# Designing a nanobody against IscX

The surface this nanobody covers on IscX, an Fe-S cluster assembly protein from Bacteroidota, spans helices and neighboring loops. It is rich in acidic side chains, with methionine, tyrosine and proline among them.

Target sequence: MNHFEPPIKWSDHEDVAMALYEKFGDDFTEAKIYRIRFTELIDWVLSLPNFEGTREQANEGHLEQIQAKWVYEWRDNQ

Starting nanobody: QLQLVESGGGLVQPGGSLRLSCEASGFTVSLRNMGWYRQAPGKQRELVAYIYRDGSIIYADSVKGRFTISRDNAKNTVYLQMNSLRPEDTAIYYCAKGSIKGGPDNPAYWGKGTPVTVSS

Predicted starting complex, target first:
């Protein structure tokens, strides 16, 4: 319940992707991940419980890396 | 870019000690299951020690009481302290990142390994 988890930021692409995979599970497939609108992806990342960042800090580079790493997380778990 | 860099291997006499280090880049070790494995010549790679994200640990029976896995979150590093070394501990030792759902049998990513030789 109260064990420490380190905060994650926009630049922590692998850690953000892991959190998104844990939240959405296997039904959020590679095809679905690549179809996410960036405005939706930003909202989902900002809602992660250990995330420390702002909407203004998001950029396409971070979002593209997060999507790519999320696909790898999904693949690693099939 | 994911990277696991093992170090600390070498030649040691029986009864000696070594500390292996695995420095991770591209992900946070405390958010992942992590493991140490070894492969002796002509044998299959086997689990040595595995630390789960929640901090729980399992060891192979052959090393229990002699080896200790730990992590240092500030250095993003996983350690294997090996005490009371025996010739049968001779192997290449690998650090591995576990998968989110998988147990120790199917790690997602492997380091390149560090050789350990225990010989008189």
């Amino acid at each position: 319940m109260n064990h420490f988890e380190p905060p994650i930021k926009w630049s922590d692409h692998e850690d953000v992707a892991m959190a998104l995979y844990e939240k959405f599970g296997d039904d959020f497939t590679e095809a679905k991940i690549y179809r996410i609108r960036f405005t939706e992806l930003i909202d989902w990342v900002l809602s992660l419980p250990n995330f420390e960042g702002t909407r203004e800090q998001a950029n396409e580079g971070h979002l593209e890396q997060i999507q790519a790493k999320w696909v790898y997380e999904w693949r690693d778990n099939q | 870019q994911l990277q696991l860099v093992e170090s600390g291997g070498g030649l040691v006499q029986p009864g000696g000690s070594l500390r292996l280090s695995c420095e991770a880049s591209g992900f946070t070790v405390s958010l992942r299951n992590m493991g140490w494995y070894r492969q002796a010549p002509g044998k299959q790679r086997e689990l040595v020690a595995y630390i789960y994200r929640d901090g729980s640990i399992i060891y192979a029976d052959s090393v229990k009481g002699r080896f200790t896995i730990s992590r240092d979150n500030a250095k993003n590093t996983v350690y294997l302290q090996m005490n009371s070394l025996r010739p049968e501990d001779t192997a290449i030792y690998y650090c591995a990142k576990g998968s989110i759902k998988g147990g120790p049998d199917n790690p997602a990513y492997w380091g390149k390994g560090t050789p350990v030789t225990v010989s008189s």

All structures and binding effects here are a prediction model's plausible guesses, not measurements. Numbering is sequential along each chain, without an antibody scheme.

## Round 1: S to V at position 30, G to K at position 102

The starting binder, our first reference, has no reliable pose, so its S30 (CDR1) and G102 (CDR3) have no assignable contacts. Modeled together, these substitutions appear to enhance binding greatly, and both carry forward.

V30 rests against target P6, while K102 meets target N77 and hydrogen-bonds to the D76 backbone. Added nonpolar contact and positive charge plausibly suit this acidic surface, but their contributions cannot be separated.

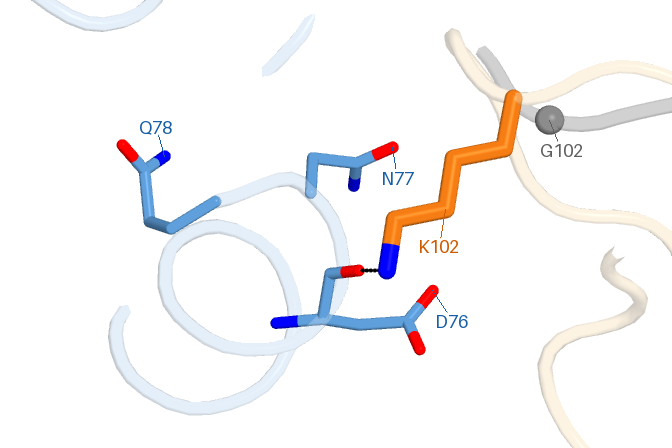
G to K at position 102 near target D76, N77 and Q78, with the old residue gray, the new orange and the target blue. These views use one predicted model apiece and draw its polar contacts as dashes; a bond that most other predictions lack is treated as absent in the text.

## Round 2: F to Y at position 27

Binder F27, in CDR1, lies against target E14. With tyrosine, affinity will probably fall sharply, so F27 stays. No dependable pose remains, perhaps because the site cannot accommodate the added hydroxyl.

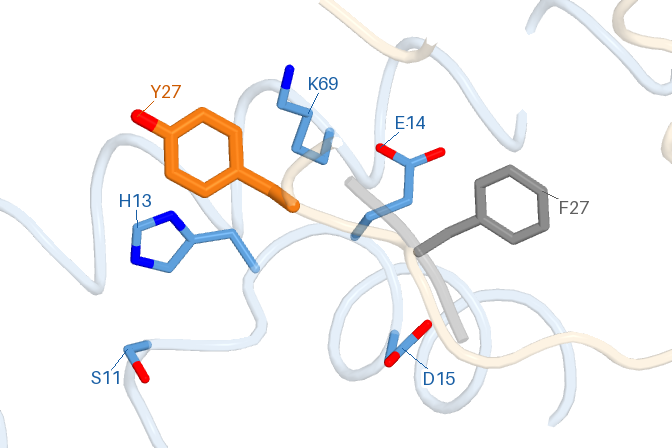
F to Y at position 27, overlaid on the reference pose near target E14, D15 and K69.

## Round 3: K to H at position 101

Binder K101, in CDR3, touches target Y21 and N77, salt-bridges to D26 and makes a backbone hydrogen bond to N77. The predicted call for histidine is a large loss.

H101 keeps only the Y21 contact. Shorter and mostly neutral, it probably cannot replace lysine's charge pairing, and a new bridge from binder K97 to target E73 does not compensate.

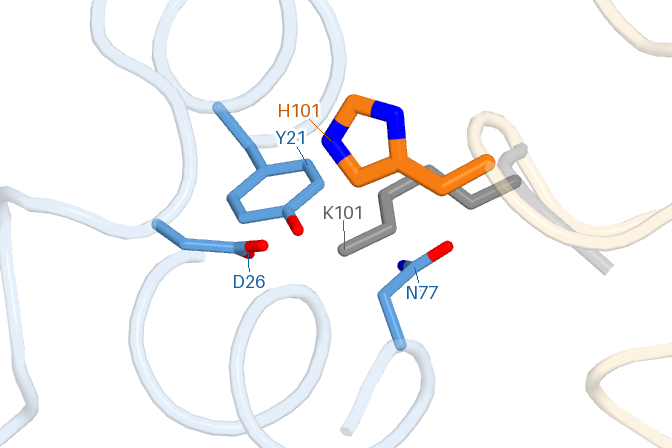
K to H at position 101 beside target Y21, D26 and N77.

## Round 4: K to R at position 102

Binder K102 contacts target N77 and hydrogen-bonds to the D76 backbone. The arginine variant is expected to engage less tightly than the reference.

That hydrogen bond survives, but the N77 contact goes, as do links from binder Q1 to target K69 and binder K97 to target E14. Charge alone seems insufficient here.

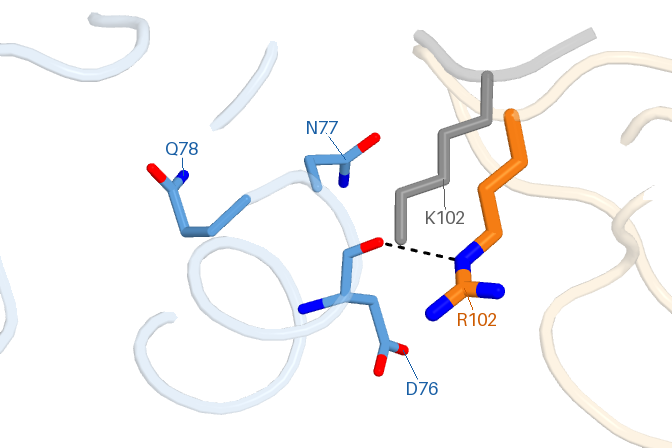
K to R at position 102 beside target D76, N77 and Q78.

## Round 5: K to G at positions 101 and 102

Between them, these binder lysines reach target Y21, D26, D76 and N77. With both turned to glycine, binding is presumably much reduced. The model finds no convincing pose, which could reflect lost side-chain contacts, a floppier CDR3, or both.

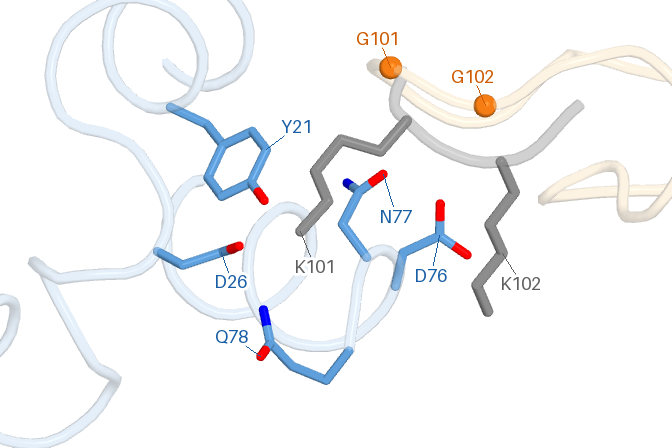
K to G at positions 101 and 102, overlaid on the reference pose near target Y21, D26, D76 and N77.

## Round 6: S to T at position 99

Binder S99, in CDR3, hydrogen-bonds to target N77. In the modeled complex, the threonine variant is predicted to bind more favorably, and it becomes the reference.

Binder T99 and A108 now sit against target D76, although that hydrogen bond disappears, along with binder Q1's bond to target K69. The extra methyl may improve packing or steady the loop.

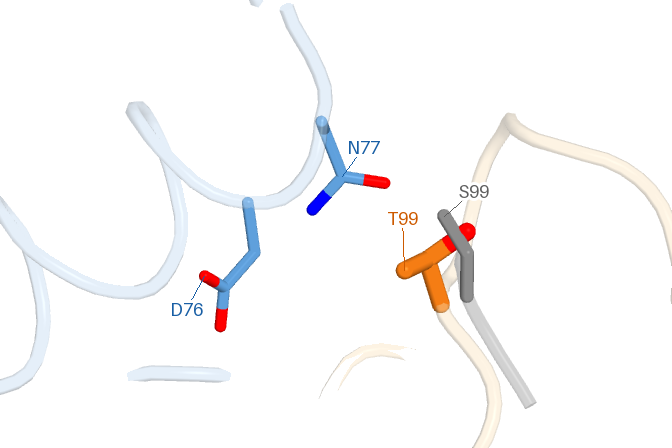
S to T at position 99 beside target D76 and N77.

## Round 7: K to I at position 101

Binder K101 contacts target Y21 and N77 and pairs with D26. Isoleucine, as modeled, appears to impair binding severely. No trustworthy pose emerges, suggesting that a branched hydrocarbon cannot stand in for a long chain with a charged tip.

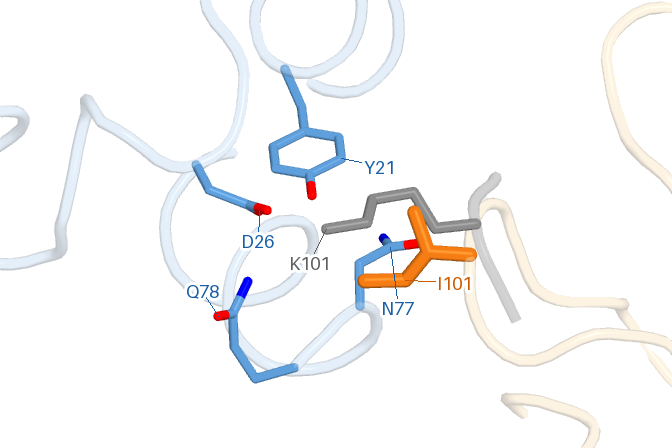
K to I at position 101, overlaid on the reference pose near target Y21, D26 and N77.

## Round 8: I to L at position 100

Binder I100, in CDR3, touches target M18, Y21, E22 and E73, and its backbone hydrogen-bonds to N77. With leucine, affinity will probably increase, so this substitution joins the reference.

L100 retains Y21, E22 and the backbone bond but leaves M18 and E73. The contacts alone do not explain the gain.

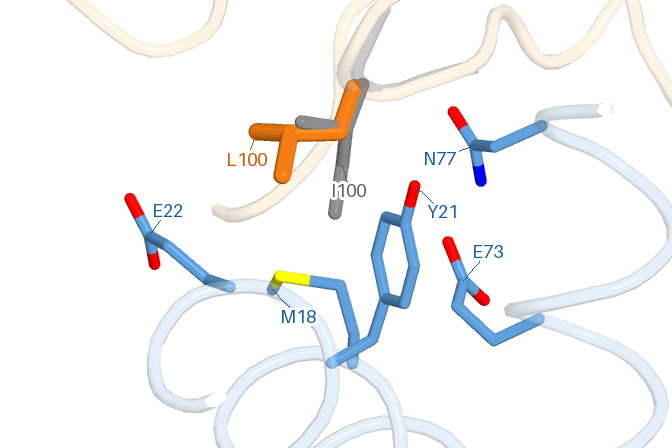
I to L at position 100 among target M18, Y21, E22, E73 and N77.

## Round 9: L to F at position 31

Binder L31, in CDR1, rests on target E5 and D15. The computed call for phenylalanine is a loss.

F31 keeps those neighbors and adds target P6, I8 and M18. The ring may crowd the site, so touching more need not mean fitting better.

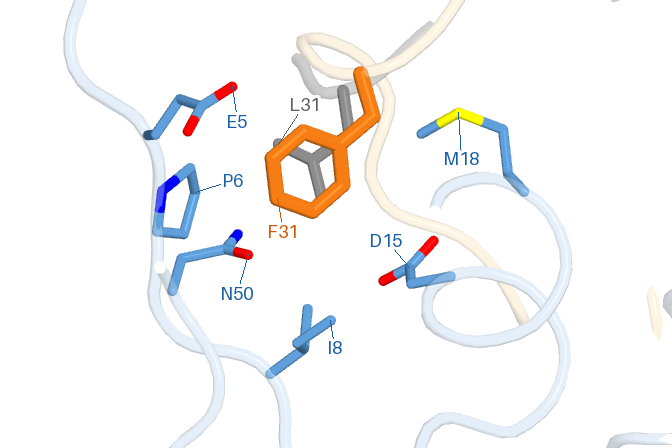
L to F at position 31 among target E5, P6, I8, D15 and M18.

## Round 10: F to V at position 27, D to Y at position 54

Binder F27 touches target E14, and the backbone of binder D54, in CDR2, hydrogen-bonds to target N2. The double variant is predicted to engage far less tightly than the reference. It cannot be placed reliably, and neither substitution can be blamed individually.

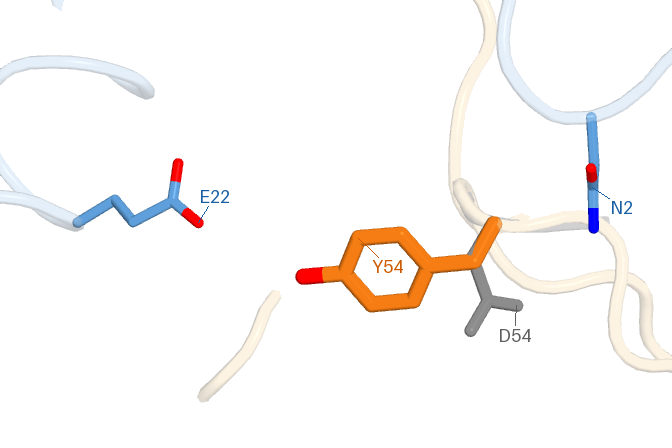
D to Y at position 54, overlaid on the reference pose near target N2 and E22.

## Round 11: T to Y at position 99

Binder T99 lies against target D76. With tyrosine in place, binding is presumably much weaker.

Y99 still touches D76, but binder A108 no longer does, and binder K101 loses its packing against target D26. The bulky ring probably disturbs the surrounding loop.

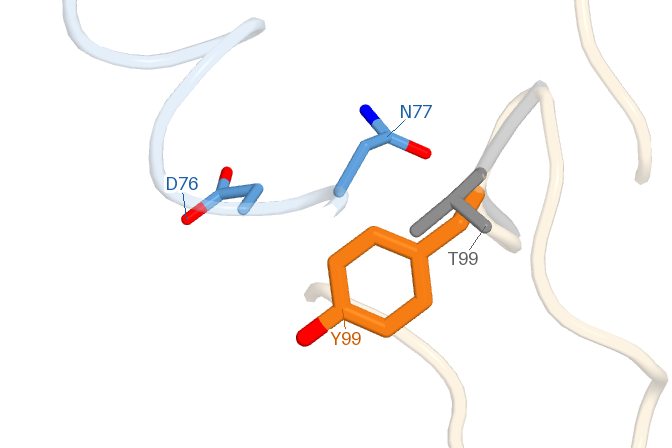
T to Y at position 99 beside target D76 and N77.

## Round 12: F to Y at position 27

Binder F27 still contacts target E14 in a reference now carrying T99 and L100. In the computed complex, the tyrosine variant is expected to bind far less favorably. The pose again becomes uncertain, suggesting that the CDR3 changes make the hydroxyl no easier to accept.

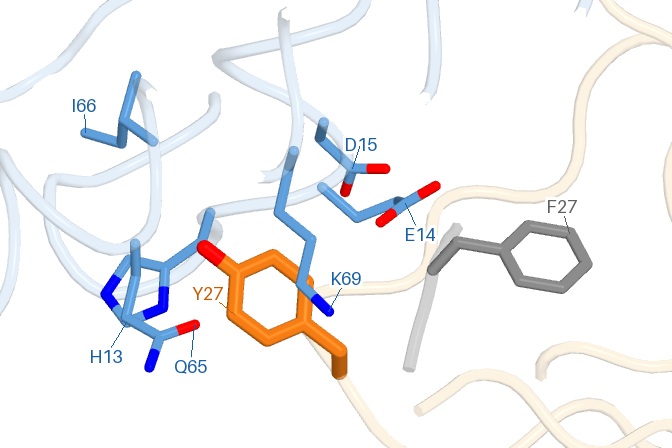
F to Y at position 27, overlaid on the reference pose near target E14, Q65, I66 and K69.

## Round 13: K to R at position 102

In the current reference, binder K102 still meets target N77 and the D76 backbone. Modeled here, arginine appears to impair binding substantially.

R102 again keeps the hydrogen bond without the N77 contact, and binder K97 loses its bridge to target E14. Binder K101 shifts its packing from target D26 to N77. Arginine's broad tip may displace CDR3.

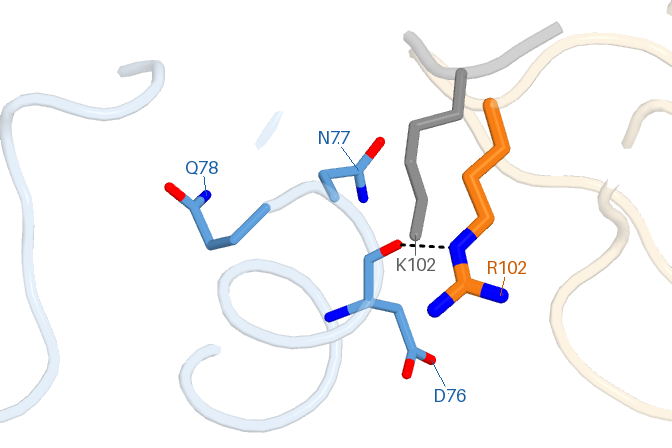
K to R at position 102 near target D76, N77 and Q78.

## Round 14: R to N at position 53, K to H at position 101

Binder R53, in CDR2, salt-bridges to target E5 and E22, as binder K101 does to target D26. With both substitutions, affinity will probably decrease.

N53 only grazes E22. H101 touches and hydrogen-bonds to target Y21 and keeps the backbone bond to N77. The lost salt bridges are a likely cause, though this round does not isolate position 53.

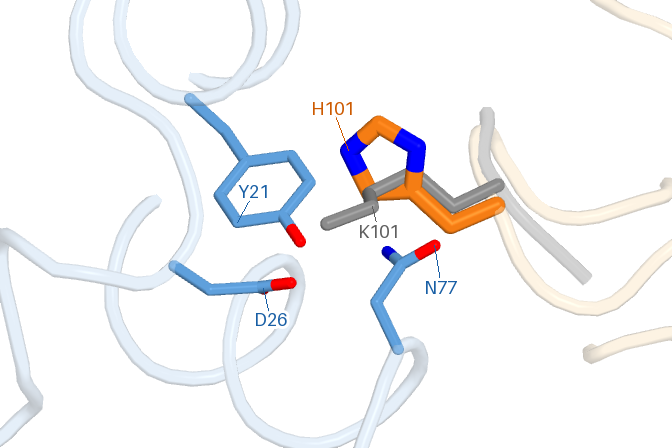
K to H at position 101 near target Y21, D26 and N77.

## Round 15: R to V at position 32

Binder R32, in CDR1, salt-bridges to target E14 and E73, hydrogen-bonds to the E14 backbone and lies against M18. The predicted call for valine is a loss.

V32 retains only M18. Gains elsewhere, including a bridge from binder K97 to target E73, apparently cannot replace arginine's polar network.

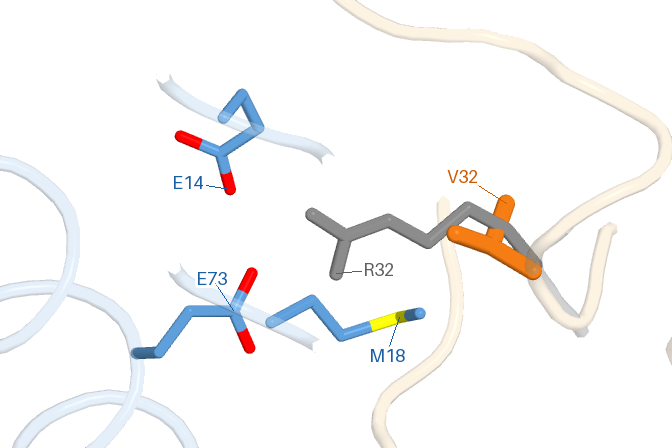
R to V at position 32 beside target E14, M18 and E73.

## Round 16: F to M at position 27

Methionine replaces the binder ring that meets target E14 with a flexible nonpolar chain. This variant is expected to engage far less tightly than the reference. It has no settled pose, so hydrophobicity alone seems insufficient, and phenylalanine's shape probably matters.

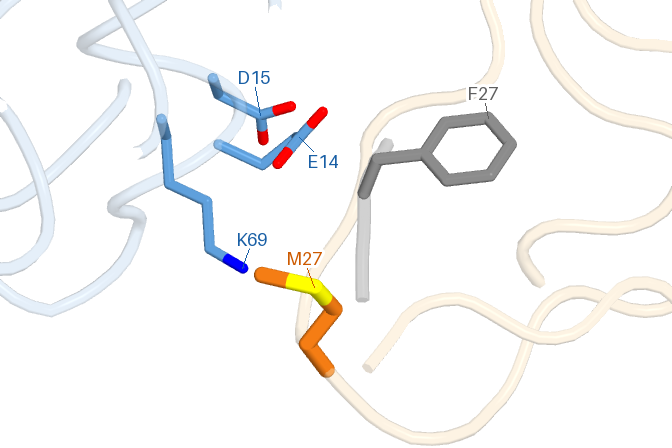
F to M at position 27, overlaid on the reference pose near target E14, D15 and K69.

## What IscX wants from a binder

The best design is the round 8 reference, carrying V30, T99, L100 and K102. It has a confidently modeled interface and is predicted to bind far better than the start.

Final sequence: QLQLVESGGGLVQPGGSLRLSCEASGFTVVLRNMGWYRQAPGKQRELVAYIYRDGSIIYADSVKGRFTISRDNAKNTVYLQMNSLRPEDTAIYYCAKGTLKKGPDNPAYWGKGTPVTVSS

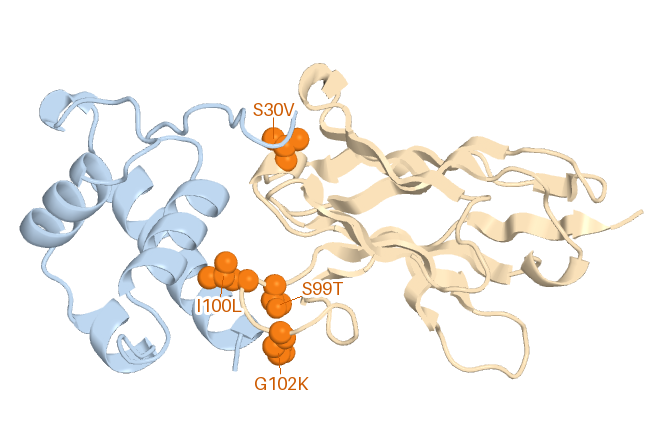
The final complex, with the target pale blue, the binder pale orange and side chains that differ from the start as orange spheres.

The predictions favor well-placed positive charges: binder R32 at target E14 and E73, binder R53 at target E5 and E22, binder K97 at target E14, and binder K101 at target D26. Of these, only R32 and K101 are tested individually. Beside target D76 and N77, binder position 102 prefers lysine to arginine.

Around those charges, they favor closely fitted binder side chains: phenylalanine at 27, leucine at 31 and 100, and threonine at 99. Valine at 30 meets target P6, though its own contribution is untested. They argue against tyrosine or methionine at 27, aromatic bulk at 31 or 99, and removing the charge at 32 or 101.